# Designing a minibinder against a SufU-like Fe-S assembly protein

The binder covers a surface where basic side chains border hydrophobic patches, beside loops bearing cysteines and acidic residues. This surface belongs to a SUF system NifU family Fe-S cluster assembly protein from Spirochaetota, possibly one domain of it. All structures and outcomes here come from a prediction model, and real binding may differ.

Target sequence: MQFDDLYKEIIQDHYRHPRNKQALSDKDQGAVLDNPSCGDRVALKIVWDEEERISSISFDGEGCSISMASASMMTELLSGKTREEALATALEIHKVFRGEEPGENLEPFGDIVSLQGLVQYPVRLKCATLAWQTLDLLLNKEKL

Starting binder, 63 residues: MTPEEVDEIIFRERRRLRRSGSTPEVKALFESVPPELRENALDFLEYTGIELDEDGNFRFIKV

Backbone model:
Amino acid sequence: MQFDDLYKEIIQDHYRHPRNKQALSDKDQGAVLDNPSCGDRVALKIVWDEEERISSISFDGEGCSISMASASMMTELLSGKTREEALATALEIHKVFRGEEPGENLEPFGDIVSLQGLVQYPVRLKCATLAWQTLDLLLNKEKL
Amino acid sequence: MTPEEVDEIIFRERRRLRRSGSTPEVKALFESVPPELRENALDFLEYTGIELDEDGNFRFIKV
Repeated sequence: MQFDDLYKEIIQDHYRHPRNKQALSDKDQGAVLDNPSCGDRVALKIVWDEEERISSISFDGEGCSISMASASMMTELLSGKTREEALATALEIHKVFRGEEPGENLEPFGDIVSLQGLVQYPVRLKCATLAWQTLDLLLNKEKL
Repeated sequence: MTPEEVDEIIFRERRRLRRSGSTPEVKALFESVPPELRENALDFLEYTGIELDEDGNFRFIKV
């Protein structure tokens, strides 16, 4: 599967104009992960509404444009979902990122589809995965 | 050297290169890449905020 110029532009748009990015102090962070080999870092915060849906989800961090755009796309996709819906979405996306499903399976997930070409580039895929691993940590966490 | 190994080197070095702002160091890294893998290397460097301009000079862009 090849990148085209449109997908590359979507990634760059999310990088240059991140959705839901804001500074998060250490005490505001619900979860944080960093890649020790390069220092890419994603921190996440979720605010739940009274119906246990994601009222807001925000990220902070630093890294390559792929890791930051992936976080931006993720926060946009997950706004309004329940915990169960978010976990189910993450499961499907991880299957693609692990190579268990084709990249086309990202098509239902909004701008995330622009990442489908990365499945051919394991190092670049690590960038895309970091935000979703941080989400797993937050949603499954008993030890933060 | 494989394309994955090239990507790993760029991934590992990108923060140091951006912190230093040294285009000679970017050029040295790029020239260490086998010629057949240089197009791949440019593609990933772009994602790290480093691009080659039309005059053949590297520059740092916002990341």

The binder's helix 1 lies along target Cys38 and Val123, its helix 3 spans target Lys8, Ile66 and Arg124, and its terminal loop reaches target Tyr15. Each design is compared with the parent sequence, meaning the best one so far.

## Helix 3 and the terminal loop

What happens when Y47F and I61P are made together? The pair is predicted to be damaging, and the model cannot place the binder reliably. In the parent, Tyr47 rests on target Lys8, Ile11 and Ile66, while its backbone hydrogen-bonds to Ser65. Binder Ile61 only grazes target Arg16. Either the missing hydroxyl or a loop constrained by proline could be responsible.

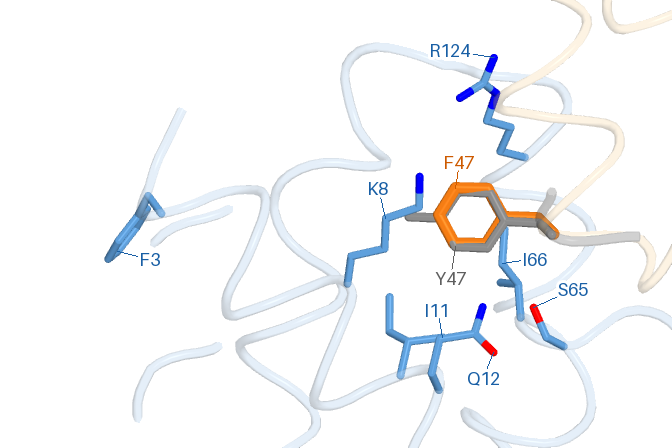
Y47F near target Lys8, Ser65 and Ile66, with the old side chain gray, the new one orange and target residues blue. Here and below, any dashes link polar atoms that lie close in one sampled model; only those that persist from model to model count as bonds in the text.

How does D43L fare alone? It is predicted to be damaging, leaving the binding position uncertain. Binder Asp43 forms salt bridges with target Lys8 and Arg124, and leucine can form neither, which probably matters in this parent.

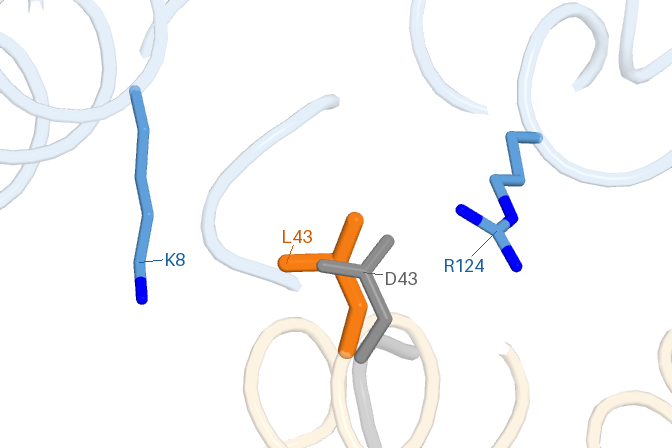
D43L with target Lys8 and Arg124.

## Helix 1 and the target's basic patch

What about F11S, in helix 1? This edit is predicted to be advantageous, and the design becomes the parent sequence. Binder Phe11 lies against target Asn35, Cys38, Val123 and Cys127, whereas serine merely brushes Ser37, Cys38 and Val123. Binder Glu8 also loses its salt bridge to target Lys126. Lost contacts do not explain a gain, though the ring may have been an awkward fit.

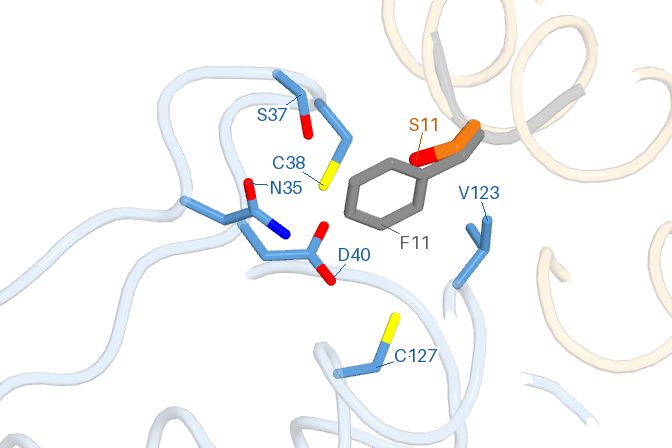
F11S with target Asn35, Cys38, Val123 and Cys127.

What does D43L do with Ser11 in place? The prediction is strongly damaging, with no dependable pose. Binder Asp43 still bridges target Lys8 and Arg124 in this parent, so removing its charge plausibly removes an anchor.

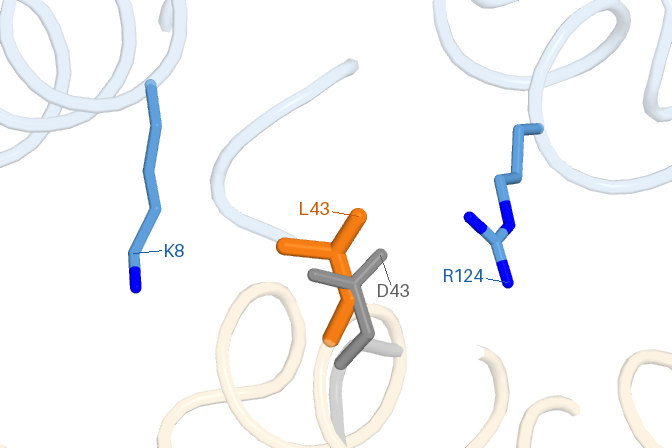
D43L beside target Lys8 and Arg124.

Where do S11L and I61V lead? They are predicted to be tolerated, and the parent sequence stays. Leu11 fits against target Cys38, Val123 and Cys127, which serine hardly reaches, but binder Phe44 loses contact with target Val123. Val61, like isoleucine, just skims target Arg16. Extra hydrophobic contact at position 11 brings no net benefit here.

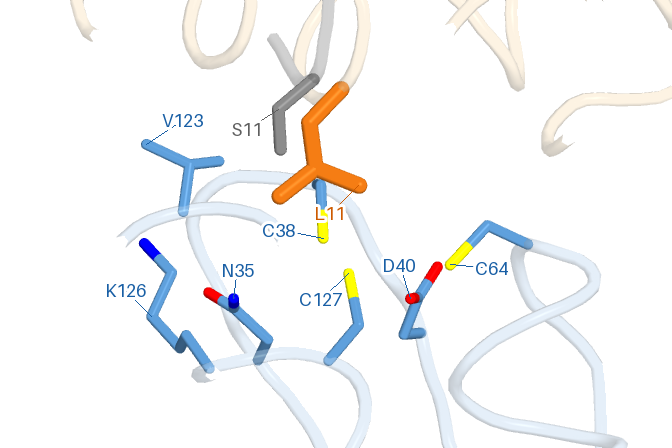
S11L with target Cys38, Val123 and Cys127.

And E4L with D43Q? This design is predicted to be damaging. Leu4 sits on target Pro122 as glutamate did. Gln43 replaces both salt bridges with a hydrogen bond to target Arg124, and binder Tyr47 slips off target Lys8. The lost charge at 43 is the likelier cause, although the edits are not separated.

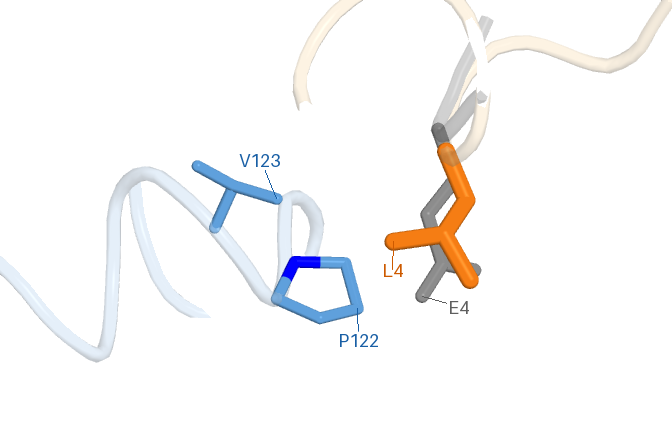
E4L with target Pro122 and Val123.

How does the binder take F44L and V63I? Together they are predicted to be severely damaging, and the complex becomes uncertain. In the parent, Phe44 covers target Val123 and Arg124, and Val63 leans on target Tyr15. Both replacements are still hydrophobic, so shape may be at issue.

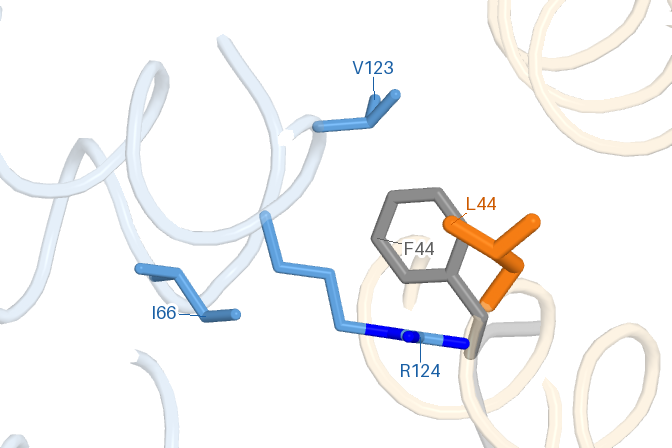
F44L with target Ile66, Val123 and Arg124.

What follows from two charge reversals, E8R and R14D? A strongly damaging effect is predicted, without a trustworthy pose. Binder Glu8 scarcely meets target Val123, but Arg14 pairs with target Asp40 and lies over Gly63 and Cys64. Aspartate at 14 would face a like charge, a plausible source of trouble.

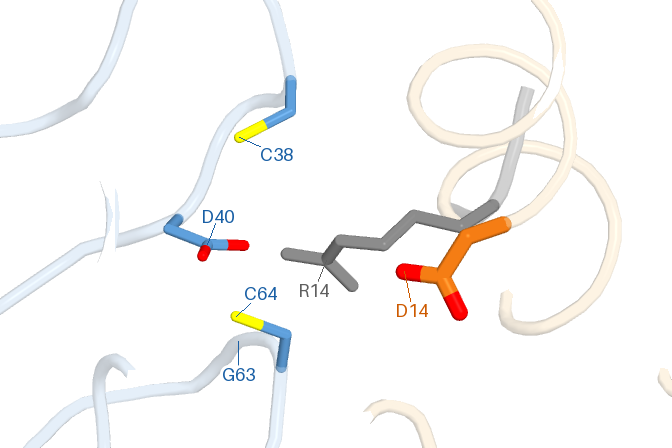
R14D, overlaid on the parent's pose, with target Asp40, Gly63 and Cys64.

## The aromatic pair and its neighbours

What if both aromatics of helix 3 change, through F44L and Y47F? The result is predicted to be highly damaging, and no reliable placement emerges. Leucine removes the flat ring that covers target Val123 and Arg124, while Phe47 drops the hydroxyl from the ring beside target Lys8 and Ile66. Neither edit can be blamed alone.

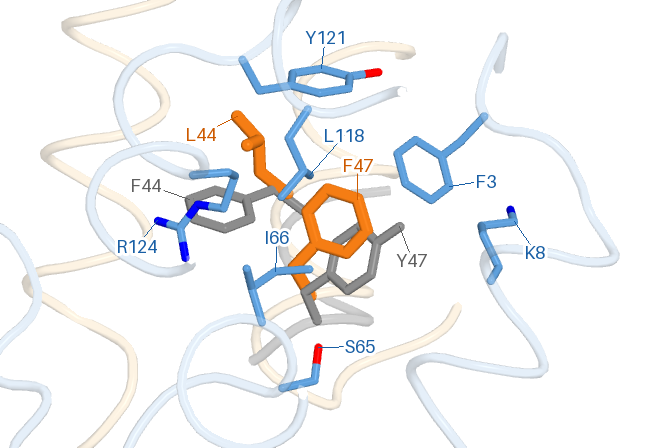
Y47F and F44L with target Lys8, Ile66, Tyr121 and Arg124.

Does F44L behave differently alongside I61E? This pairing is also predicted to be severely damaging, with the pose unresolved. Ile61 has little contact to lose at target Arg16, whereas Phe44 sits on target Val123 and Arg124. F44L recurs with different partners and the same outcome, which suggests that the ring matters without proving it.

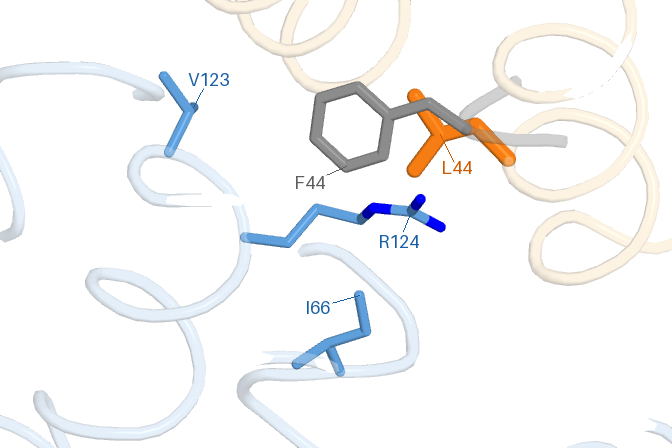
F44L beside target Ile66, Val123 and Arg124.

How about D7E and R15Q, in helix 1? The model predicts that they are tolerated, and the parent is retained. Glu7 keeps aspartate's contact with target Val123 and salt bridge to Arg124, and also lies along that arginine. Gln15 hydrogen-bonds to the backbone of target Gly39, which arginine only grazed. Binder Asn40 loses its backbone hydrogen bond with target Arg124, perhaps offsetting these gains.

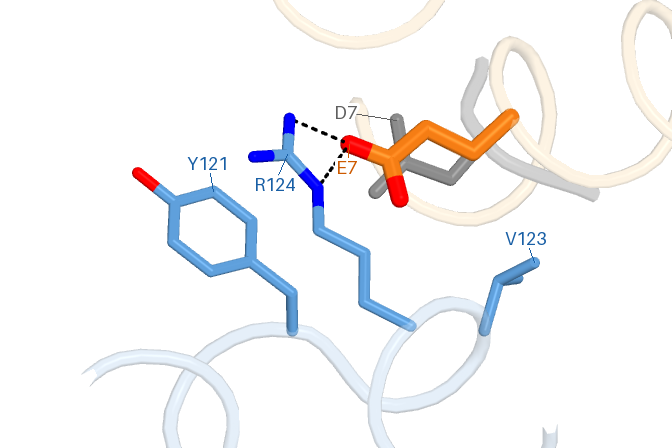
D7E with target Tyr121, Val123 and Arg124.

What comes of N40F with Y47H? They are predicted to be strongly damaging, and the binder's position is unclear. Phenylalanine cannot make the side-chain hydrogen bond that Asn40 offers target Arg124. Histidine puts a smaller, more polar ring where Tyr47 meets target Ile11 and Ile66. Either could unsettle helix 3.

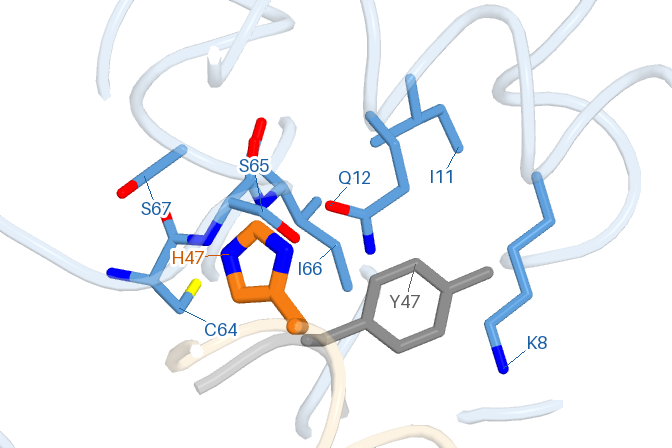
Y47H, overlaid on the parent's pose, with target Lys8, Ile11 and Ile66.

## Around target Arg124 and Arg16

What does Y47F do when joined by T48D? The combination is predicted to be advantageous, and both edits enter the parent sequence. Phe47 keeps the backbone bonds to target Ser65 and the contact with Ile66, but exchanges Lys8 and Ile11 for Phe3, Leu118 and Arg124. Asp48 forms a salt bridge with target Arg124, where threonine had no lasting contact.

Binder Asp43 and Phe44 now reach target Phe3, and Glu4 reaches target Tyr121. Meanwhile, binder Asn40 loses its hydrogen bonds to target Arg124, and Asp7 leaves target Val123. Earlier designs with Y47F fared poorly, so the ring's new seat may depend on Asp48, though neither edit is tested alone.

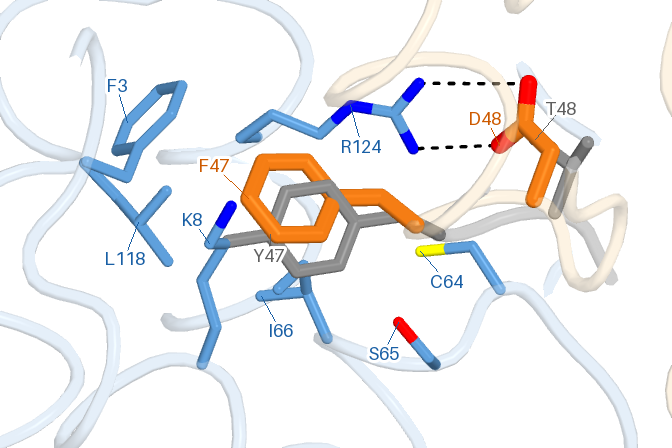
Y47F and T48D with target Phe3, Ile66, Leu118 and Arg124.

What is the effect of D43I and D48Y? It is predicted to be severely damaging, with no clear pose. In this parent, Asp43 touches target Phe3 and pairs with Lys8, while Asp48 pairs with target Arg124. Removing both charges probably leaves the basic patch poorly matched.

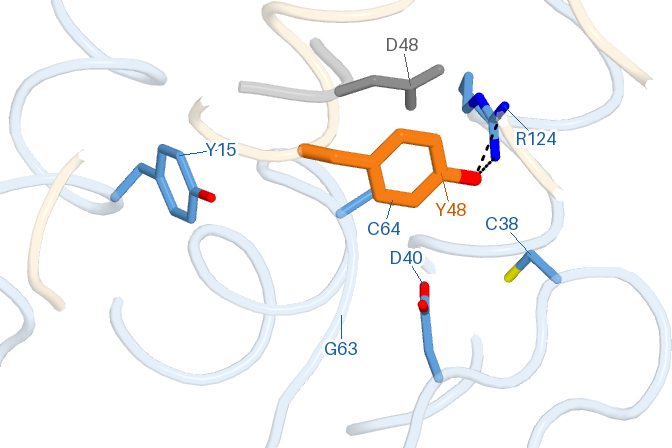
D48Y with target Cys38, Asp40, Cys64 and Arg124.

How do two new glutamates, N40E and I61E, fare? The design is predicted to be damaging. Asn40 only brushes target Gln2 and Tyr121, and Glu40 finds no stable partner. Glu61 gains a salt bridge to target Arg16 but gives up isoleucine's packing on Tyr15 and Arg16, and binder Glu46 leaves target Gln12. An exposed ion pair may not repay the lost packing.

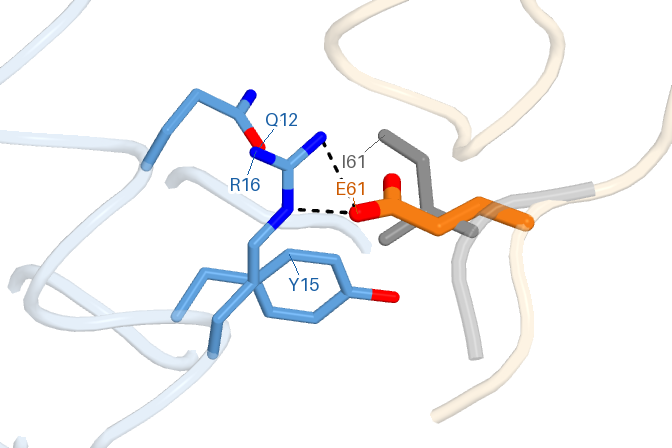
I61E with target Gln12, Tyr15 and Arg16.

What does D43L do in this parent, together with K62E? The pair is predicted to be advantageous and is carried forward. Leu43 gives up the salt bridge to target Lys8 and nestles against Phe3 and Tyr121, while binder Glu46 takes up Lys8. Position 62 has no steady target contact before or after. Binder Asp7 regains target Val123, although Glu4, Glu8 and Phe44 lose contact with target Tyr121, Val123 and Phe3, respectively.

Leucine may suit position 43 now because Asp48 serves target Arg124 and aromatic neighbours are within reach. A contribution from K62E cannot be excluded.

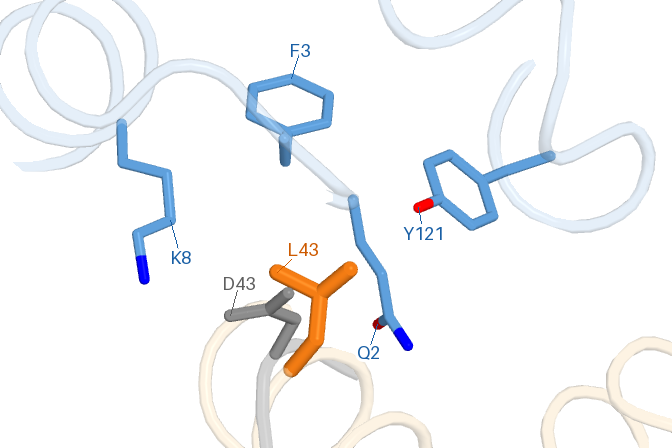
D43L with target Phe3, Lys8 and Tyr121.

What happens on restoring the original aromatics with S11F and F47Y? The prediction is strongly damaging. Phe11 presses on target Cys38, Val123, Arg124 and Cys127, where serine makes only glancing contacts. Tyr47 keeps its hold on target Ser65, Ile66, Leu118 and Arg124, but both it and binder Leu43 lose target Phe3. Binder Asp7 leaves target Val123, and Arg14 loses its salt bridge to target Glu62. The added bulk may push both helices out of register.

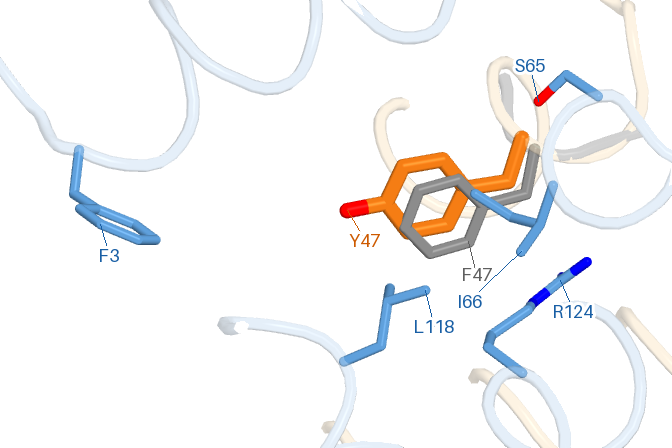
F47Y with target Phe3, Ser65, Ile66, Leu118 and Arg124.

And F44E with I61D? These edits are predicted to be highly damaging, and the model finds no convincing pose. Binder Phe44 rests on target Tyr121 and makes a backbone hydrogen bond with Arg124, while Ile61 lies on target Tyr15 and Arg16. Despite the nearby arginines, carboxylates seem poor substitutes for this packing.

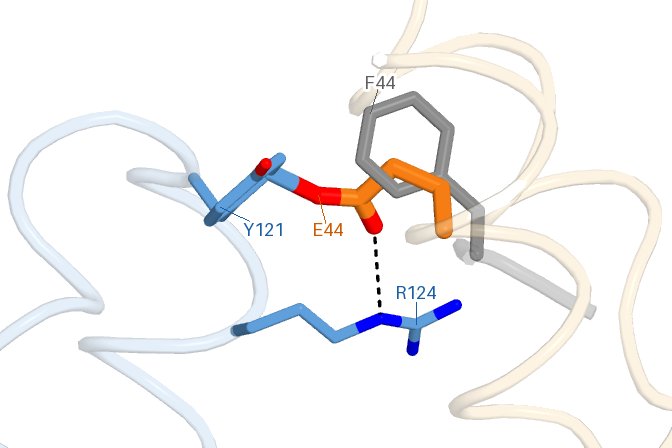
F44E with target Tyr121 and Arg124.

## The whole interface

The best design carries F11S, D43L, Y47F, T48D and K62E. It is predicted to be far better than the start, and its interface is modelled with confidence.

Final binder: MTPEEVDEIISRERRRLRRSGSTPEVKALFESVPPELRENALLFLEFDGIELDEDGNFRFIEV

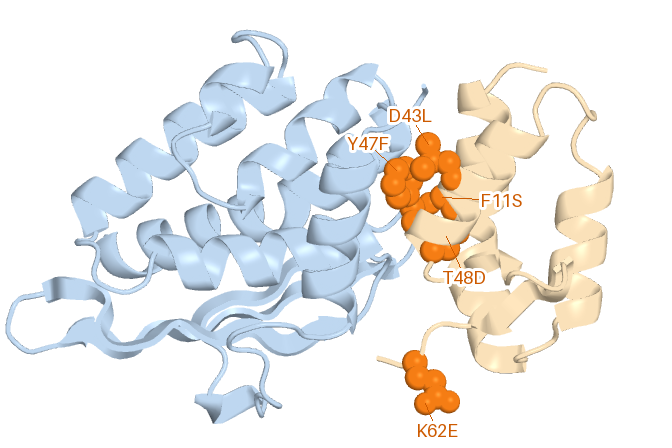
The final complex, with the target pale blue, the binder pale orange and side chains that differ from the start as orange spheres.

The predictions favor a hydrophobic face on helix 3, with binder Leu43, Phe44 and Phe47 covering target Phe3, Ile66, Leu118 and Tyr121, and the backbone at 47 bonded to target Ser65. Complementary charges surround it. Binder Asp7 and Asp48 meet target Arg124, Glu46 meets Lys8, Glu51 meets Arg16, and Arg14 meets Asp40 and Glu62. Hydrophobic side chains at binder positions 61 and 63 suit target Tyr15.

At binder position 11, the predictions favor serine over phenylalanine, and leucine appears tolerated. They argue against losing the ring at 44, reversing the charge at 14 or placing an acid at 61, although each was tried only alongside another edit. They also discourage removing the charge at 43 unless other binder acids can serve target Lys8 and Arg124.